Scientist: The target is bacterial triosephosphate isomerase, with the sequence MSNVRKPMVAGNWKMNGSLALLHTFISELKASPLLDTVLCLPYPYLAAASKASFKVGAQDCSQFGAGAHTGDIAVGMLQELGATYVIVGHSERRQDHNESNIAVALKVQTVLNAGLTPILCVGEPLKVREAGNVNKFVFEQLQAVIDVCSKDFLEKCIIAYEPIWAIGTGKTASPEQAQEVHQFIRTEIVKWNHNAVSTRLLYGGSVNASNAHALFAKPDIDGGLIGGASLKIDDFIAICNAVK

The starting minibinder is LPRLYELLSDEEKTALREAAKRDPQARRAFEAFIASARGQLTEEGERAFVEYFGSPEGKALLERVRREQ

Modelled complex:
Amino acid sequence: MSNVRKPMVAGNWKMNGSLALLHTFISELKASPLLDTVLCLPYPYLAAASKASFKVGAQDCSQFGAGAHTGDIAVGMLQELGATYVIVGHSERRQDHNESNIAVALKVQTVLNAGLTPILCVGEPLKVREAGNVNKFVFEQLQAVIDVCSKDFLEKCIIAYEPIWAIGTGKTASPEQAQEVHQFIRTEIVKWNHNAVSTRLLYGGSVNASNAHALFAKPDIDGGLIGGASLKIDDFIAICNAVK
Amino acid sequence: LPRLYELLSDEEKTALREAAKRDPQARRAFEAFIASARGQLTEEGERAFVEYFGSPEGKALLERVRREQ
């Protein structure tokens, strides 16, 4: 079963971009049948991406499906605008918006119930790595989603590993450090659910054209969740071309 | 019914899960916590949660997690 997992490169624009930049990507970024190419856009830009050859994702959603939640965006609204992926539990949301592991799990549940694919972000802050507790920390992030969504979620999602100390800082894990945690995640999800052999694991630290090939060559790294480099069309294309 | 899943930190939830392996009262409290997140909380479950965290064992759990931070 050597081709269990199709590679993915997902761009996370975060709170950046413009309609002009989006139109450049729609015009110049060609999707390939050998790679899932995704842009995860701020909500206001989702509708404008409807004719893209690449797939489109949102960067968050409400845990609620509708109702008196002023300011929240329901997953059904994202589906209506053509999103097929939703980033859930990004480190910036865990840090800046106090999203607990259970809050993240509730968002995973609503994404799955709508038939969309969650990109579940997990990863440790530097203090946890320095204390030698990376595996335990990441395990608890995954366990919380199992507690809410059952083990079945594992075969229906994508997991992005983000060592928080490497996000947006210019620092990144070595390919060996990234692979070590990716291998741990692979081992644990398959123990929970044998069908999770097909689950794609993305690296979400600082990825650029110069390091992408070495990262993506690792056996348990199926692609990347790309930050700043996803805002420059030539850099993003170079990263997409680094997949095997 | 209240949203019990908002009442414990990640660390407190982890500690409760570990206690639940050996303490039936902790187990019932943990099950209520998860049921709350799944929209399945019952009045019996809520009482079990409140009883555990009012007990010496539940109070000790919360104190231990706080001291470890």

Colleague: Every structure and outcome here comes from prediction, with no affinity measured.

Scientist: The first round edits the binder with E18->R + K21->E. Neither helix 1 residue has a steady contact with the target. What happens?

Colleague: The variant scores below the starting design, which remains the current lead. It has no reliable predicted placement, so contacts can't explain the drop.

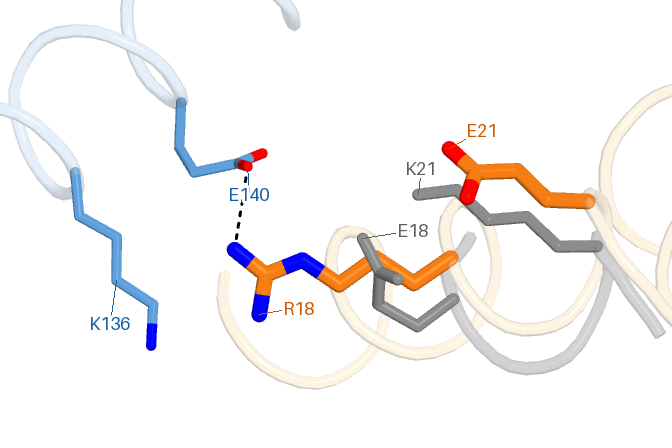
E18->R + K21->E near the target's K136 and E140, with old side chains gray, new ones orange and target residues blue. Dashes in these pictures mark polar contacts in a single prediction; a bond that most other predictions lack is treated as absent in the text.

Scientist: What about K13->Y + E18->R + E44->A? K13 rests against the target's I102 and forms a salt bridge with its D147, while E18 and E44 have no lasting partners.

Colleague: The modelled interface improves greatly, and all three edits enter the current lead. Y13 lies against the target's I102 and A144 and hydrogen-bonds to D147. R18 pairs with the target's E140, though near its like-charged K136, and A44 makes no contact. The binder's R3 and I34 lose their packing. Tyrosine plausibly suits this spot by covering nonpolar surface while offering the acid a hydroxyl, but no edit is tested alone.

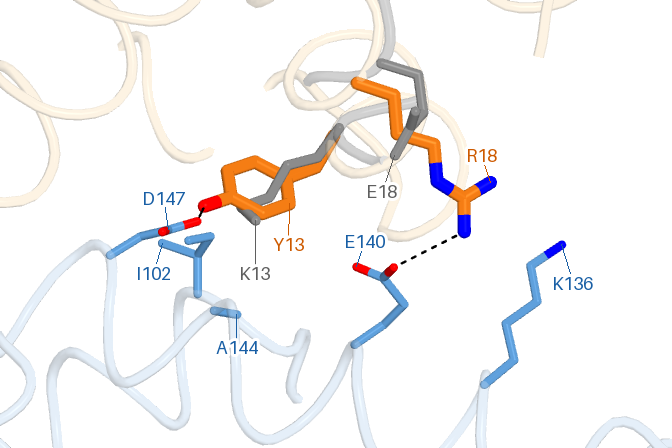
K13->Y + E18->R beside the target's I102, K136, E140, A144 and D147.

Scientist: Next is Y5->F + F33->W. In the binder's opening loop, Y5 hydrogen-bonds to the target's Q63 and touches its I102 and L106. F33, in helix 2, also meets I102.

Colleague: That is a much poorer predicted binder than the current lead. F5 has no hydroxyl for Q63 and retains only L106, while W33 still touches I102. The loosened loop or the bulkier tryptophan could be responsible.

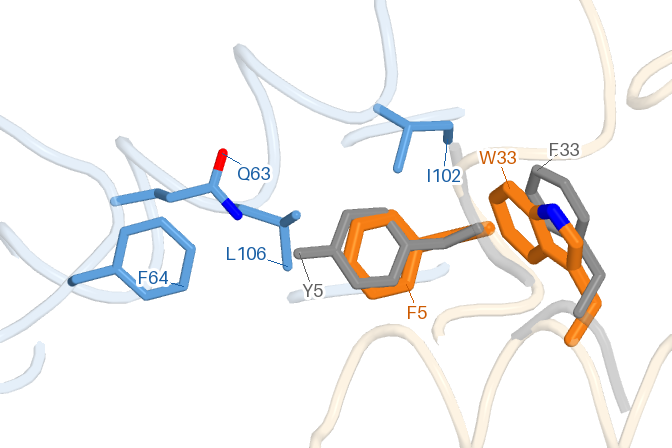
Y5->F + F33->W with the target's Q63, F64, I102 and L106.

Scientist: And Y13->R + T14->Y? Y13 spans the target's I102, A144 and D147, and T14 leans on its E140.

Colleague: The pair is predicted to destabilize the complex considerably. R13 gains a salt bridge to D147 and keeps A144 but leaves I102, and Y14 stays against E140. The binder's Y5 also loses I102, and R18 its salt bridge. The new charge pair apparently can't make up for those losses.

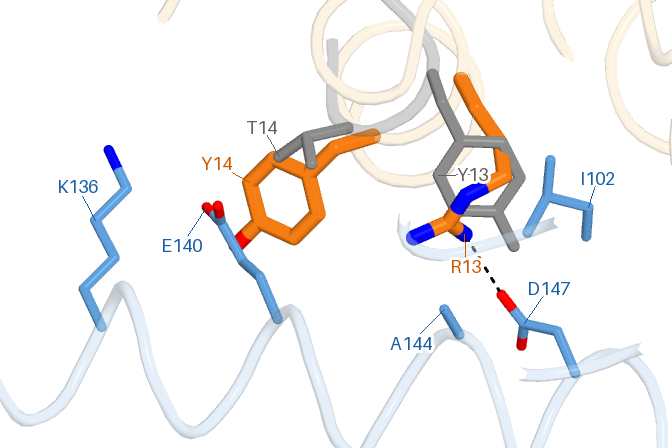
Y13->R + T14->Y among the target's I102, K136, E140, A144 and D147.

Scientist: How does R18->K + I34->L + A37->S fare? R18 pairs with the target's E140. In helix 2, I34 grazes the target's D147, and A37 its I102, L106 and V148.

Colleague: It scores below the current lead. L34 settles against D147 and S37 skims L106 and V148, but K18 loses the salt bridge while staying near the target's positive K136. The binder's Y13 loses A144, and its R38 a hydrogen bond to the V148 backbone. These losses probably outweigh the added packing.

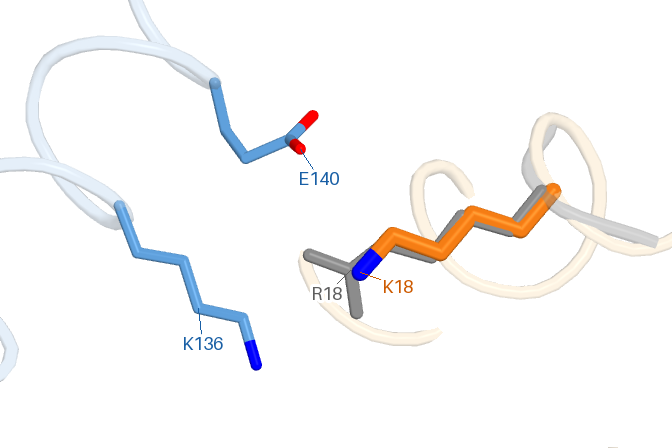
R18->K next to the target's K136 and E140.

Scientist: Consider Y13->L + I34->T. Both old residues reach the target's D147, Y13 by a hydrogen bond and I34 only faintly, and Y13 also covers I102 and A144.

Colleague: Expected affinity falls sharply, and no dependable binding arrangement emerges. Leucine can't supply tyrosine's hydrogen bond, which may matter, though threonine could share the blame.

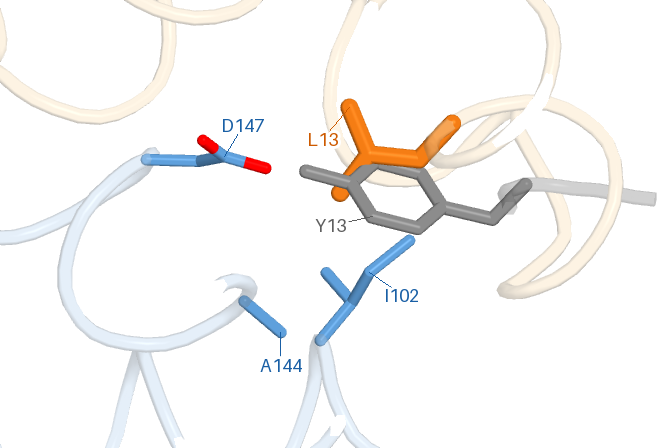
Y13->L with the target's I102, A144 and D147.

Scientist: What of Y13->L + R18->L + A37->I? That replaces the tyrosine bonded to the target's D147, the arginine paired with its E140 and the alanine brushing its V148.

Colleague: The modelled interface deteriorates badly. I37 presses against D147 and V148, but L13 keeps only I102, L18 finds no partner, and the binder's R38 loses its backbone bond to V148. Nonpolar side chains seem a poor exchange for polar ones facing these acids, even with T14 gaining a hydrogen bond to E140.

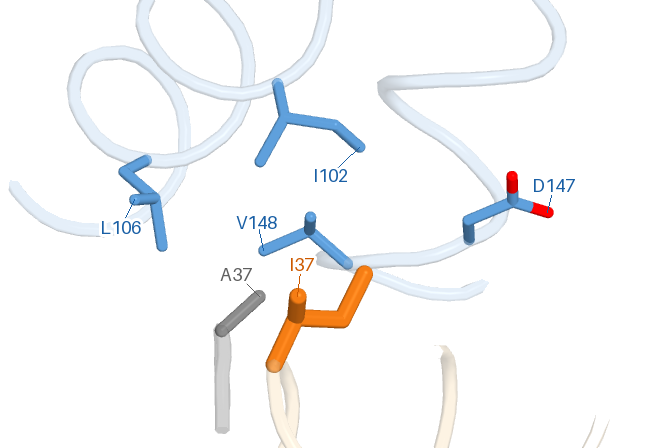
A37->I near the target's I102, L106, D147 and V148.

Scientist: Then D10->A + Y13->W. D10, in helix 1, nestles against the target's S100 and N101 and hydrogen-bonds to the N101 backbone. Y13 has its usual contacts with I102, A144 and D147.

Colleague: This scores far below the current lead, without a trustworthy placement. Alanine can't form that side-chain bond and tryptophan may be too large, but the effects can't be separated.

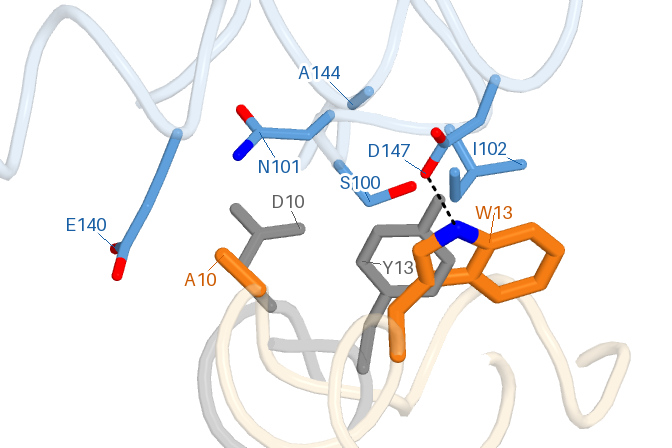
D10->A + Y13->W with the target's S100, N101, I102, E140, A144 and D147.

Scientist: What comes of Q25->R + R66->E? These binder residues, in helices 2 and 4, have no steady target contact.

Colleague: It is a better predicted binder, so both edits join the current lead. Neither new residue engages the target. Elsewhere, the binder's R3 and I34 regain the target's F64 and D147 respectively, while Y5 loses I102. Any effect seems indirect, and the contacts don't clearly explain it.

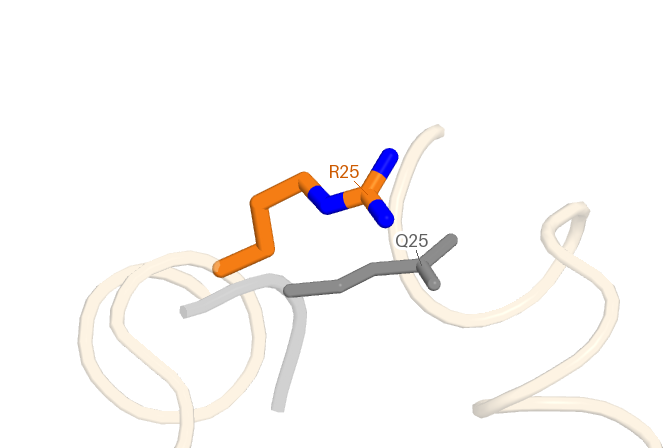
Q25->R, with no target residue close enough to be drawn.

Scientist: Now D10->T + R17->D. D10 holds the target's N101 backbone, while R17, further along helix 1, forms salt bridges with the target's E140 and D147 and lies against Q143.

Colleague: These edits are expected to reduce affinity greatly, and the binder's position becomes uncertain. An aspartate facing the target's acids would likely be repelled, and threonine may not reproduce D10's hydrogen bond.

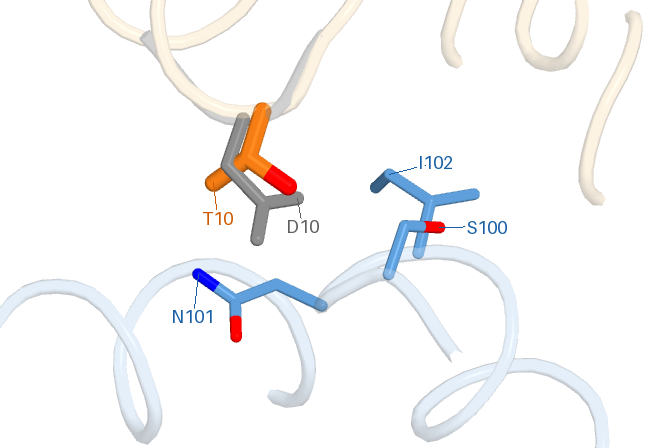
D10->T, overlaid on the earlier design's pose, with the target's S100, N101 and I102.

Scientist: And K21->E + F33->L? K21 has no regular partner, and F33 touches the target's I102.

Colleague: Together they are predicted to stabilize the complex, and both pass into the current lead. Neither E21 nor L33 keeps a steady target contact, but the binder's Y5 returns to I102. Perhaps the smaller leucine gives it room, though that is only an inference.

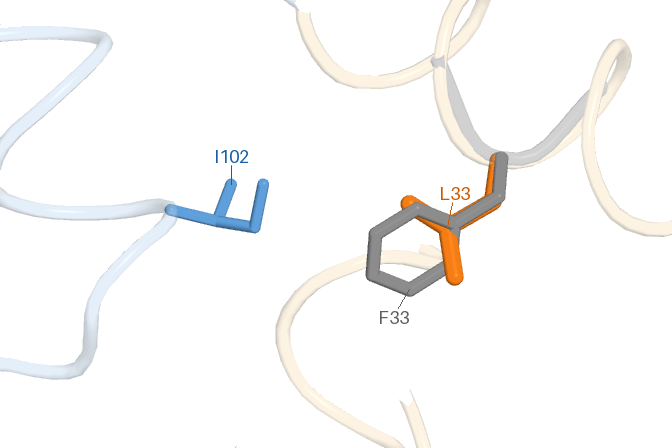
F33->L beside the target's I102.

Scientist: How about I34->R + R38->E in helix 2? I34 rests on the target's D147, and R38 hydrogen-bonds to the backbone of D147 and V148.

Colleague: The result is a far poorer predicted binder. R34 picks up a bond to the D147 backbone, but E38 disengages and the binder's Y13 loses A144. Arginine can donate hydrogen bonds to backbone carbonyls and glutamate normally can't, which probably contributes.

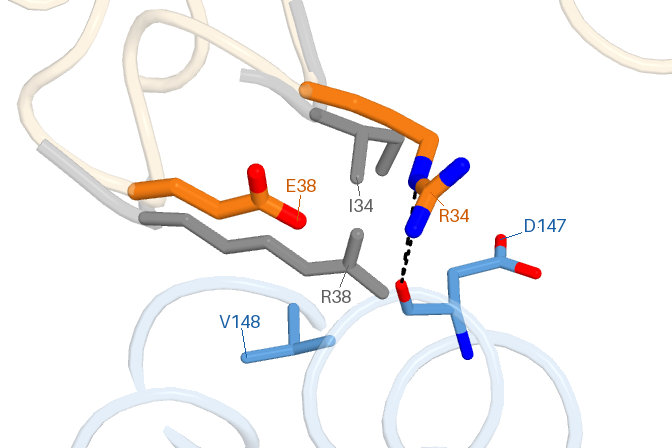
I34->R + R38->E with the target's D147 and V148.

Scientist: Take R3->Q + Y5->W + R17->H. R3 lies on the target's F64, Y5 on its I102 and L106, and R17 bridges its E140 and D147 beside Q143.

Colleague: The modelled interface deteriorates markedly. W5 adds the target's A103 to its contacts, but Q3 leaves F64. H17 keeps Q143 and hydrogen-bonds to D147, with no salt bridges. Being shorter and mostly neutral, histidine is probably a weak substitute between those acids.

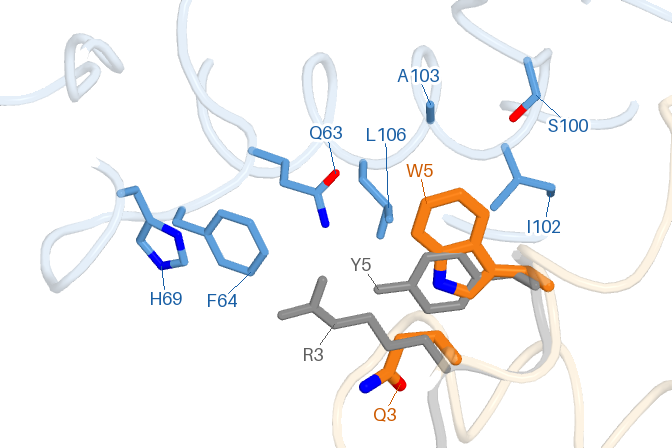
R3->Q + Y5->W with the target's Q63, F64, H69, S100, I102, A103 and L106.

Scientist: What does D10->K + I34->M do? D10 fits against the target's S100 and N101, and I34 against its D147.

Colleague: It scores well below the current lead, and the prediction can't place it with confidence. Lysine is long and can't accept a hydrogen bond as aspartate does, a possible cause, although methionine's part is unknown.

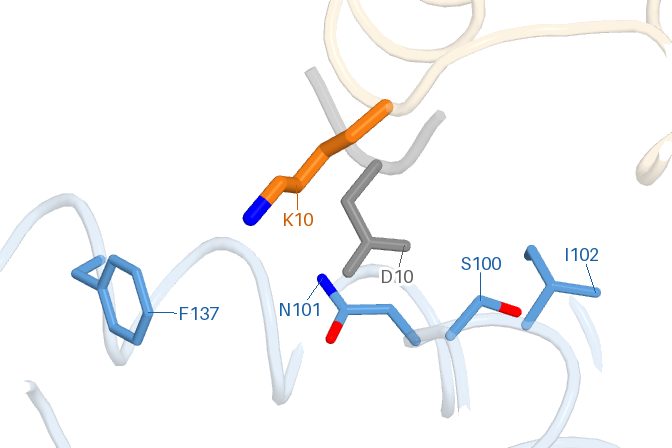
D10->K near the target's S100, N101, I102 and F137.

Scientist: Next, D10->N + T14->A + E68->R. D10 bonds to the target's N101 backbone, T14 touches its E140, and E68 in helix 4 has no stable contact.

Colleague: Predicted binding is about level, so the current lead stays as it is. N10 preserves aspartate's contacts and adds a hydrogen bond to N101. A14 only brushes E140, R68 stays unengaged, and the binder's R17 adds packing against the target's D147. This suggests that shape and hydrogen bonding matter more than charge at position 10.

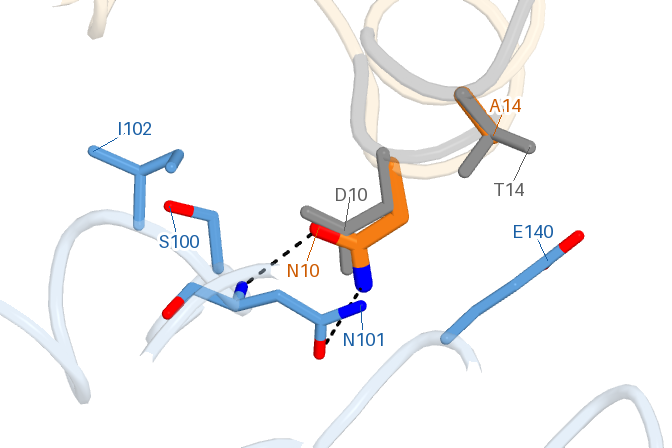
D10->N + T14->A with the target's S100, N101, I102 and E140.

Scientist: And D10->E + R17->Y + F30->I? D10 sits at the target's N101, R17 pairs with its E140 and D147, and F30 in helix 2 leans on D147.

Colleague: The set is predicted to destabilize the complex severely, leaving no credible docked arrangement. Glutamate may be too long for the N101 site, and tyrosine lacks arginine's charge, but no single edit can be blamed.

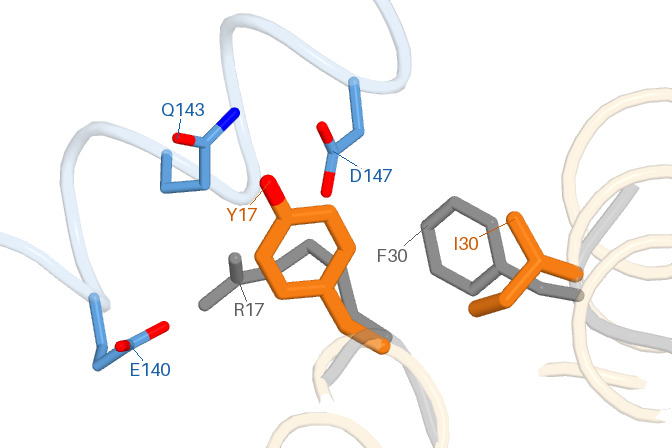
R17->Y + F30->I, superimposed on the earlier design's pose, with the target's E140, Q143 and D147.

Scientist: What about Y13->R + I34->V? Y13 covers the target's I102 and A144 and bonds to D147, which I34 also touches.

Colleague: The variant scores far below the current lead. V34 still meets D147, whereas R13 retains only I102. As in its earlier appearance, arginine reproduces just part of tyrosine's contacts, which is the likely cost.

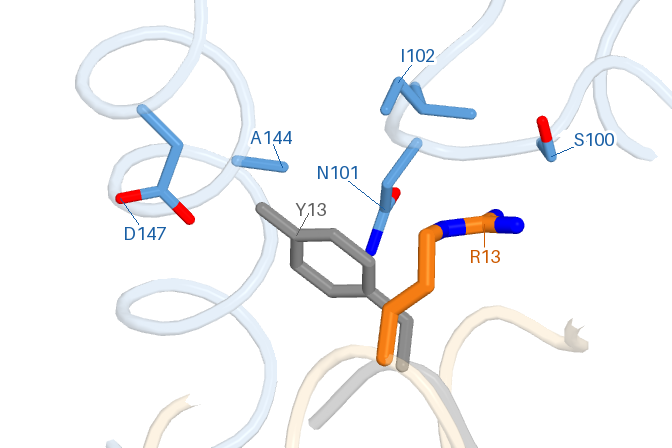
Y13->R among the target's S100, N101, I102, A144 and D147.

Scientist: Which design is best overall?

Colleague: The current lead, carrying K13->Y + E18->R + K21->E + Q25->R + F33->L + E44->A + R66->E. It is a far better predicted binder than the start, with a confidently modelled interface. Its sequence is LPRLYELLSDEEYTALRRAAERDPRARRAFEALIASARGQLTEAGERAFVEYFGSPEGKALLERVEREQ

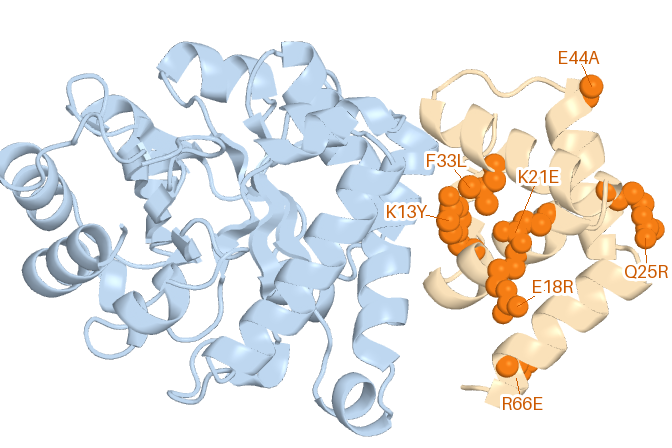
The final complex, with the target pale blue, the binder pale orange and side chains that differ from the start as orange spheres.

Scientist: So what does this target want from a binder?

Colleague: Most edits came in groups, so these preferences are inferred. On helix 1, the predictions favor a short hydrogen-bonding side chain, aspartate or asparagine, at position 10 against the target's S100 and N101. They favor tyrosine at 13, covering the target's I102 and A144 while bonding to D147, and arginine at 17, bridging its E140 and D147. Arginine at 18 is less certain, since its salt bridge is absent from the final model and the target's K136 is close.

Around that core, the predictions favor the binder's R3 on the target's F64, Y5 on I102 and L106, F30 and I34 against D147, and R38 bonding to the backbone of D147 and V148. The binder's position 33 needs no direct contact. They disfavor acids at 17 or 38, longer side chains or alanine or threonine at 10, and giving up Y13 or R17 for extra contacts elsewhere.